A phenylalanine sits in a loop near the N-terminus of the target, a DUF7674 domain-containing protein from Chitinophaga arvensicola. That loop and neighbouring helices, one bearing a tryptophan, form the site for a 69-residue minibinder. All structures here are computer models, and every effect on binding is predicted from them rather than measured.

Target sequence: MPFHKRDIEAPDFSVHEMMGLLLDAVVKAHQQTDHARLTQYYAFAAWCLRQRDKKLWNAAGVSFYEHLGNYEETRSALHLWVDKDVYLQISSLLERMMEPSAFKILDNTFLAKT

Starting binder: MIRFIEVDDAAYVYDENTGKLIRVDKEIVRILKESGDDGPEHLEVFAELYEEFAKENGISREEFLKELA

The predicted pose of the binder on its target:
């Protein structure tokens, strides 16, 4: 048994840092029209959101999905890349970040799906 | 290319290419490894994001070994 519980002084790659980097990567992939990377990145985010681990699904929500309304590239493409069942789970996060009229248009787009 | 190192209650990822070490959440690593058929694809995305973080962060192997002594 060690005498001390000493953290080695190393930077922490938290789930929040991870999801923030994913957001940056998604924005860049949209700018580059890189659909193969977008498929991988959005699938990863949805997988994180589905996990039982609260730390992981909370980070996916607040550090990734919540911010998708902040960039023109992601906002205009959300209905193409985020499934309706995922949207319904995180729509309140988007509503808090977006202008009401923009959110209404987005919400109507998702409600029209199937 | 990336290796996991456990010291006491902490987990670390070591990247042999950069020689840098970064603390990670043990539970997230376990979840990724146990993801079934989807796991390899998600681990690939995780590794990409980790490598991006490691460009600007992390401690050297020498610093890590020094703190173990």
């Amino acid at each position: 048994m060690p005498f001390h519980k000493r953290d080695i002084e190393a930077p922490d790659f938290s789930v929040h840092e991870m999801m923030g980097l994913l957001l940056d990567a998604v924005v860049k992939a949209h700018q580059q029209t890189d659909h193969a990377r977008l498929t991988q990145y959005y699938a990863f985010a949805a997988w994180c959101l589905r996990q039982r681990d609260k730390k992981l699904w909370n980070a996916a929500g607040v550090s990734f999905y919540e911010h998708l309304g902040n960039y023109e590239e992601t906002r205009s493409a959300l209905h193409l890349w985020v499934d309706k069942d995922v949207y319904l789970q995180i729509s309140s996060l988007l509503e808090r970040m977006m202008e009401p009229s923009a959110f209404k248009i987005l919400d109507n787009t998702f409600l029209a799906k199937t | 290319m990336i290796r996991f190192i456990e010291v006491d209650d902490a987990a670390y990822v070591y990247d042999e290419n950069t020689g840098k070490l970064i603390r990670v959440d043990k539970e997230i690593v376990r979840i990724l490894k146990e993801s079934g058929d989807d796991g390899p694809e998600h681990l690939e995305v995780f590794a990409e994001l980790y490598e991006e973080f490691a460009k600007e962060n992390g401690i050297s192997r020498e610093e890590f070994l020094k703190e173990l002594a």

In the starting model, binder strand 3 pairs with the target loop at P11 and F13. Binder helix 1 lies against target W47, helix 2 runs across target F13, M18, L21 and F44, and helix 3 covers target I8. This design is the current lead at the outset, and edit positions always refer to the binder.

Step 1 changes I to F at position 22, E to L at position 44 and F to L at position 53. The predicted outcome for engagement of the target is a large loss. In the lead, I22 on strand 3 rests against target F13. On helix 2, E44 only grazes target Q40, while F53 spreads over target P11, D12, F13, E17 and L21. The variant cannot be placed reliably. Losing the broad ring is a plausible cause, but the edits cannot be separated.

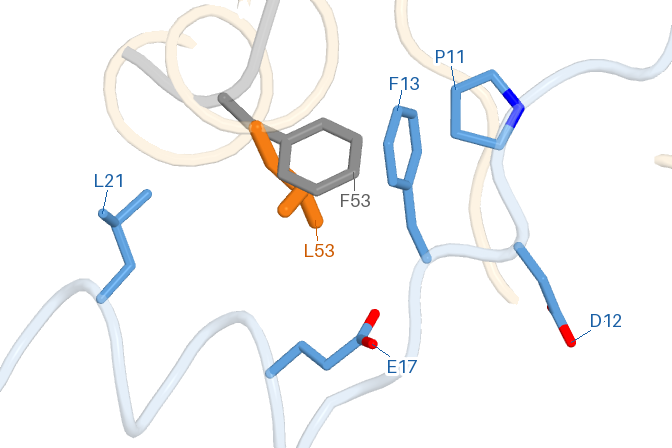
F to L at position 53 beside target P11, D12, F13, E17 and L21, with the old side chain gray, the new one orange and target residues blue. Only one of the repeated predictions is pictured each time, with dashes for its possible hydrogen bonds; the text follows the consensus of the predictions, so the two can differ.

If the binder takes on L to R at position 49, I to F at position 59 and F to M at position 64 in step 2, its engagement is expected to be severely impaired. L49 on helix 2 meets target L21 and L22, loop residue I59 touches target A10, and F64 on helix 3 covers target I8. No dependable complex emerges. Arginine probably suits a leucine patch poorly, although the other edits also disturb nonpolar contacts.

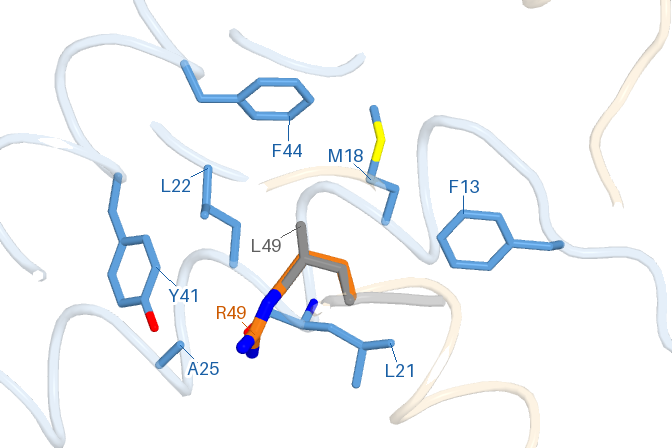
L to R at position 49, near target M18, L21, L22 and F44.

For step 3, introduce L to R at position 32 and E to R at position 67, and the prediction is essentially no shift in binding. Position 32 on helix 1 gives up target W47, and position 67 on helix 3 goes from lying against target I8 to brushing D7 and I8. Contacts gained nearby, including binder I28 with target F13, may compensate. The starting design remains the current lead.

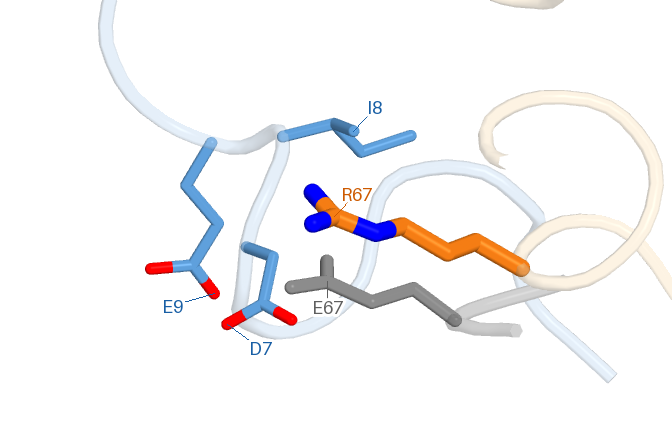
E to R at position 67, beside target D7, I8 and E9.

In step 4, I to A at position 31 with D to E at position 38 renders the modelled binder much stickier toward the target. On helix 1, alanine keeps the isoleucine's contacts with target W47 and Q51 but releases D53. Binder E27 is no longer beside the like charge of target D53, binder I28 reaches target W47, and binder F46 reaches target F44. Position 38 on helix 2 has no lasting contact in either form. The smaller residue may let helix 1 settle better, though neither edit is tested alone. This variant becomes the current lead.

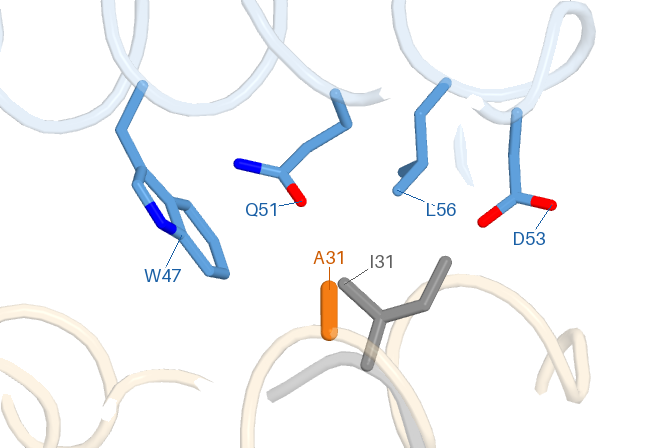
I to A at position 31, with target W47, Q51, D53 and L56.

Step 5 combines E to T at position 27, R to A at position 30 and V to Y at position 45. Its computed outcome is a heavy loss of engagement. On helix 1, E27 had contacted target D53 and K55, and R30 had skimmed D53. V45 on helix 2 had fitted against target Q40, Y41 and F44. The variant has no trustworthy placement. Tyrosine may be too large there, or the lost charges may matter.

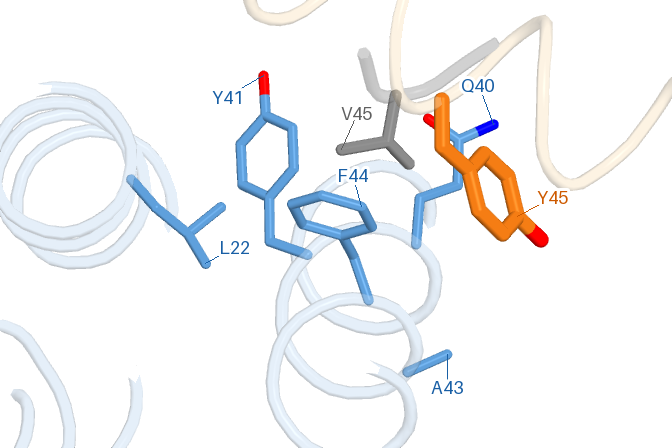
V to Y at position 45, among target Q40, Y41 and F44.

With E to R at position 27 and F to L at position 53, step 6 is predicted to impair engagement sharply. R27 forms a salt bridge with target D53 but approaches the positive target K55, and binder D25 loses its hydrogen bond to the backbone of target V15 and its close fit against K55. L53 retains only target F13, abandoning P11, D12 and E17. Leucine appears too small to replace the ring, and the charge reversal may add to the cost.

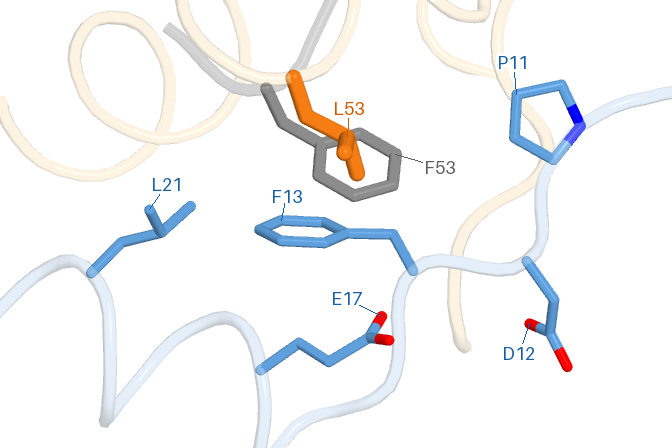
F to L at position 53, facing target P11, D12, F13, E17 and L21.

Introduce A to Y at position 31 and E to L at position 44, as step 7 does, and the result is a steep decline in predicted binding. Tyrosine keeps target W47 and Q51, adds D53 and L56, and hydrogen-bonds to the D53 backbone, while L44 loses the faint contact with target Q40. However, binder E27 leaves target K55 and again faces the like charge of D53, and binder F46 loses target F44. These shifts undo gains from step 4, suggesting that bulk at position 31 displaces its neighbours.

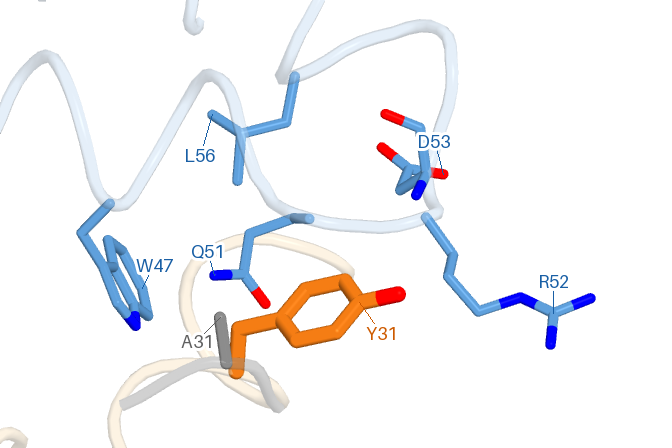
A to Y at position 31, with target W47, Q51, D53 and L56.

In step 8, E to L at position 44 and Y to T at position 50 leave the binder far less sticky in the model. Y50 on helix 2 had rested on target F13, with E44 at the fringe near target Q40. No reliable arrangement is found. A branched threonine is a poor helix former, which may contribute, but the leucine also recurs from two earlier losses.

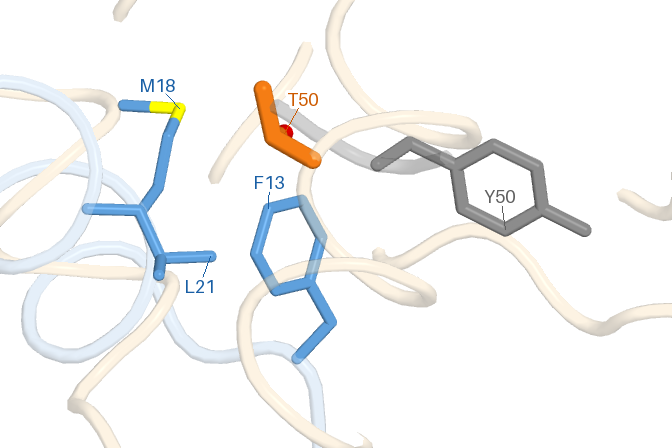
Y to T at position 50 near target F13, M18 and L21, with the variant overlaid on the earlier design's pose.

Step 9 makes V to H at position 45 and Y to W at position 50, and the predicted outcome is a major loss. Both edits enlarge helix 2 side chains that already touch the target, one at Q40, Y41 and F44 and the other at F13. The complex cannot be modelled with confidence, so crowding is only an inference.

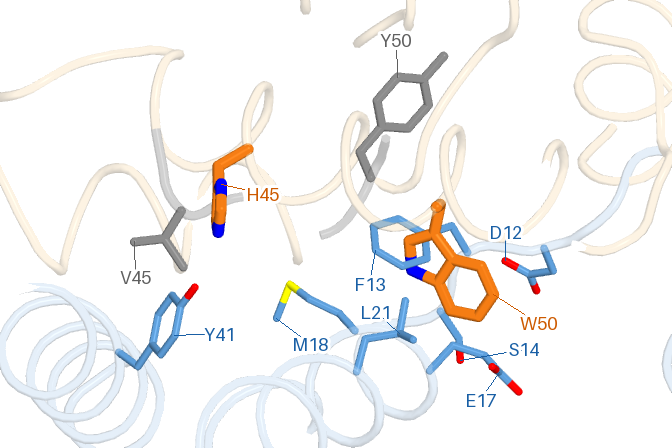
V to H at position 45 and Y to W at position 50 near target F13, M18, L21 and Y41, with the variant overlaid on the earlier design's pose.

If the binder takes on I to R at position 22, R to I at position 23 and E to Y at position 27 in step 10, its engagement will likely be greatly impaired, according to the model. R22 loses target F13. I23 touches target I8 and keeps the backbone hydrogen bond to F13, but not the one to P11. Y27 still meets target D53 and K55, yet binder D25 loses its salt bridge to K55. Weaker strand pairing and lost charge pairing could both contribute.

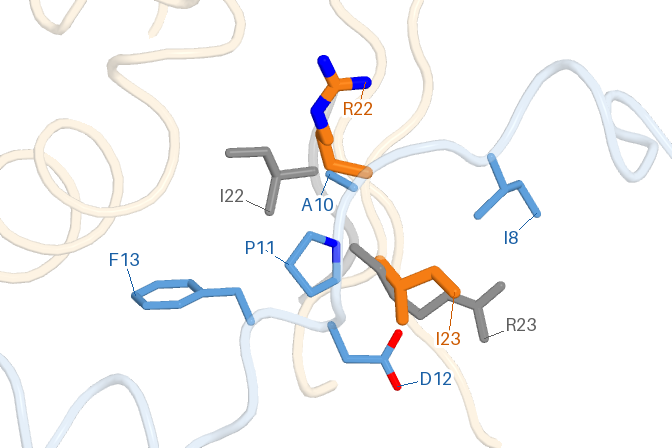
R to I at position 23 and I to R at position 22, along target I8, A10, P11, D12 and F13.

For step 11, introduce V to T at position 45 and E to Q at position 67, and computed binding improves. Threonine, similar in size to valine, stays against target Y41 and F44 and hydrogen-bonds to Q40, as binder E48 now does too. Q67 keeps target I8 and adds E9, hydrogen-bonding to its backbone. A neutral amide plausibly approaches that acidic residue more easily than glutamate can. Either edit may be responsible, and both pass into the current lead.

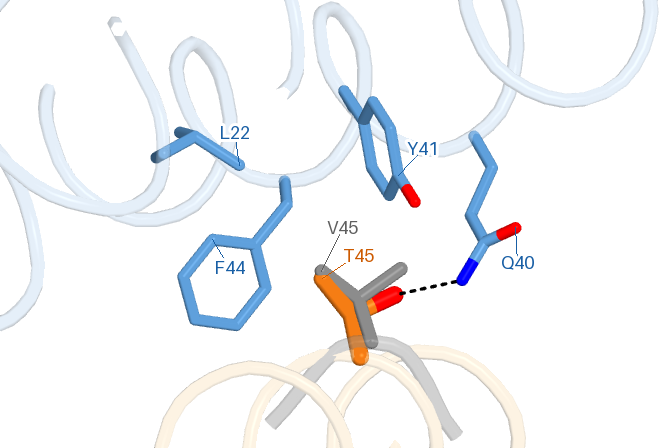
V to T at position 45, among target L22, Q40, Y41 and F44.

In step 12, A to Q at position 10 and H to A at position 42 make the binder no more or less sticky, as modelled. Position 10 on strand 2 stays clear of the target. On helix 2, A42 touches target F44 and W47 as histidine did, while binder S35 gains a hydrogen bond to W47 and binder E38 moves against it. The histidine ring seems dispensable, but the lead is unchanged.

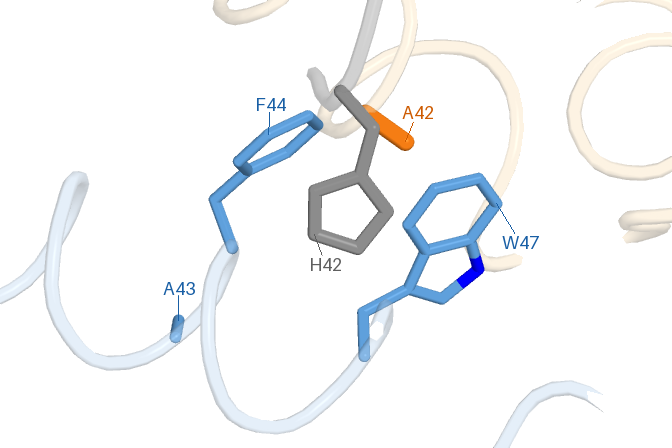
H to A at position 42, facing target A43, F44 and W47.

The predicted outcome of step 13, R to K at position 23 with I to L at position 28, is no real change. Lysine preserves the backbone bonds to target P11 and F13 and the contact with D12. On helix 1, leucine covers target V15, M18, W47 and L56 as isoleucine did. These conservative edits appear tolerated and are not carried forward.

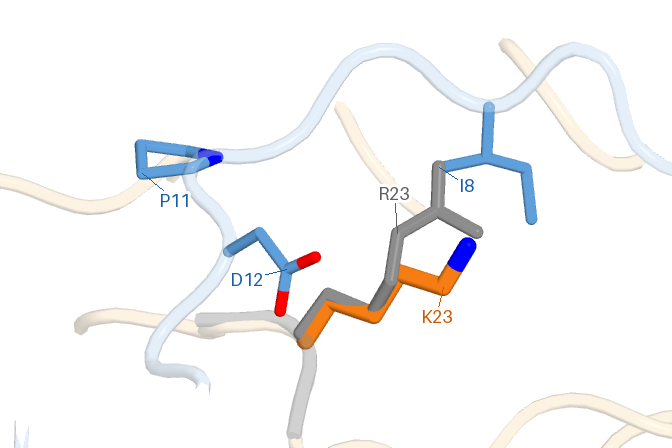
R to K at position 23, beside target I8, P11 and D12.

Should the binder take on R to G at position 23, R to L at position 30 and L to M at position 49 in step 14, its engagement is expected to fall drastically. The binder shifts on the target, and all three positions disengage. Position 23 loses its backbone pairing, position 30 its salt bridge to target D53, and position 49 its contacts with target M18, L21 and L22. Flexible glycine may loosen the strand, although the shift obscures individual effects.

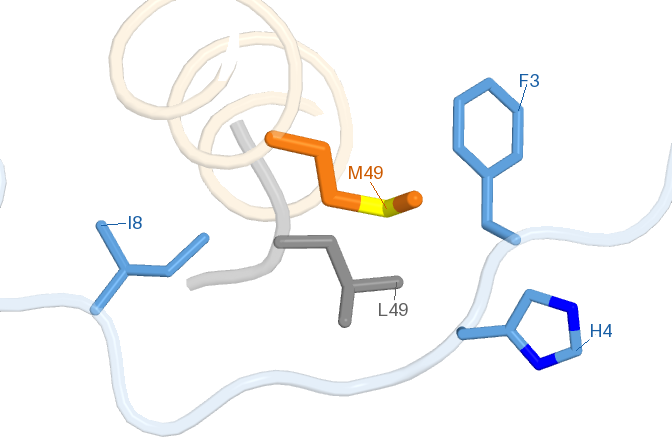
L to M at position 49 with target F3, H4 and I8, showing the old binder overlaid on the new pose.

Introduce L to Q at position 21 and E to Q at position 52 in step 15, and predicted binding declines. L21 on strand 3 had only grazed target A10 and P11, which glutamine leaves, and position 52 on helix 2 skims target L21 in both forms. Elsewhere, binder I59 loses target A10, and binder F64 and Q67 lose target I8. The leucine may support that end of the binder, but its own contacts do not explain the decline.

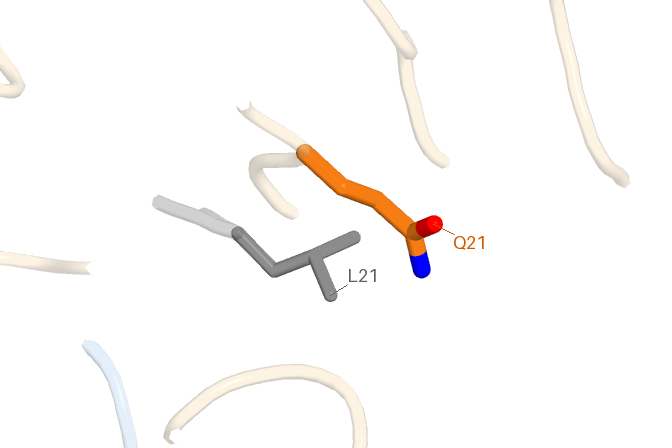
L to Q at position 21, with no target residue near enough to draw.

In step 16, H to A at position 42, T to V at position 45 and Y to A at position 50 render the binder stickier in the prediction. A42 keeps target F44 and W47, and A50 still touches target F13. V45 lies against target Q40 and F44, giving up Y41 and the hydrogen bond to Q40. Binder E27 gains a salt bridge to target K55, binder S35 a hydrogen bond to target W47, and binder Y12 a contact with target A10. Small, helix-favoring alanines may seat helix 2 better, though no edit is isolated. The loss in step 8 therefore cannot simply reflect a need for the tyrosine ring. This variant becomes the current lead.

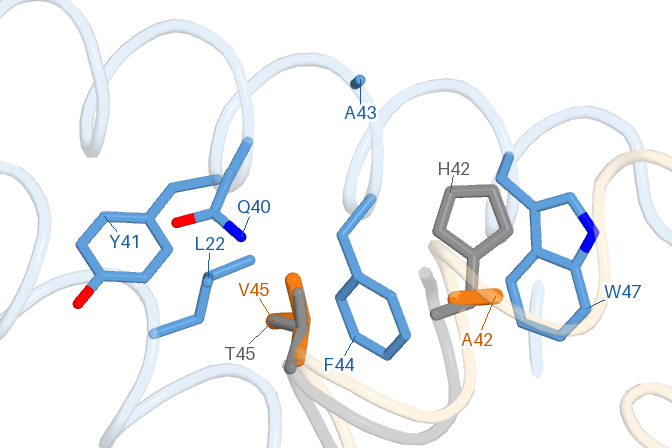
T to V at position 45 and H to A at position 42, with target L22, Q40, Y41, A43, F44 and W47.

The lead from step 16 is the best design overall and is predicted to bind far better than the start. It carries alanine at positions 31, 42 and 50, glutamate at 38 and glutamine at 67.

Final binder: MIRFIEVDDAAYVYDENTGKLIRVDKEIVRALKESGDEGPEALEVFAELAEEFAKENGISREEFLKQLA

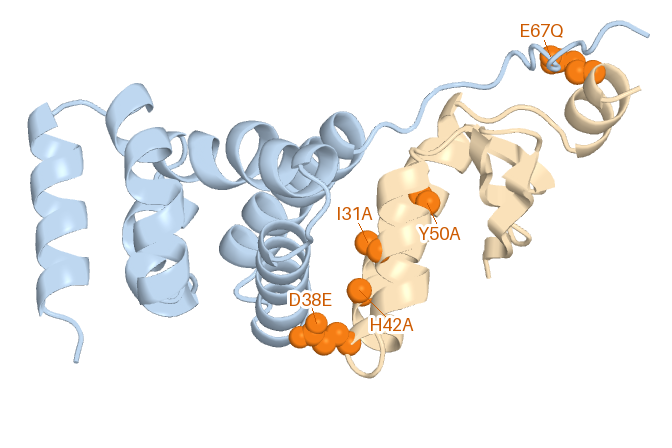
The final complex, with the target pale blue, the binder pale orange and side chains that differ from the start as orange spheres.

For this target, the predictions favor a binder that pairs its backbone at position 23, as arginine or lysine, with target P11 and F13. Around target F13, M18 and L21 they favor nonpolar side chains: I22, F46, L49 and the broad ring of F53. Isoleucine or leucine suits position 28 near target W47. Small residues are favored at positions 31, 42 and 50, and valine or threonine at 45. At the edges, the best model pairs binder D25 and E27 with target K55, and sets binder F64 and Q67 against target I8.

The predictions disfavor large rings at positions 31 and 45, threonine or tryptophan at 50, leucine at 44 or 53, arginine at 22 or 49, glycine or isoleucine at 23, and replacement of E27. Each of these was tried only alongside other edits, so the individual cautions remain inferences.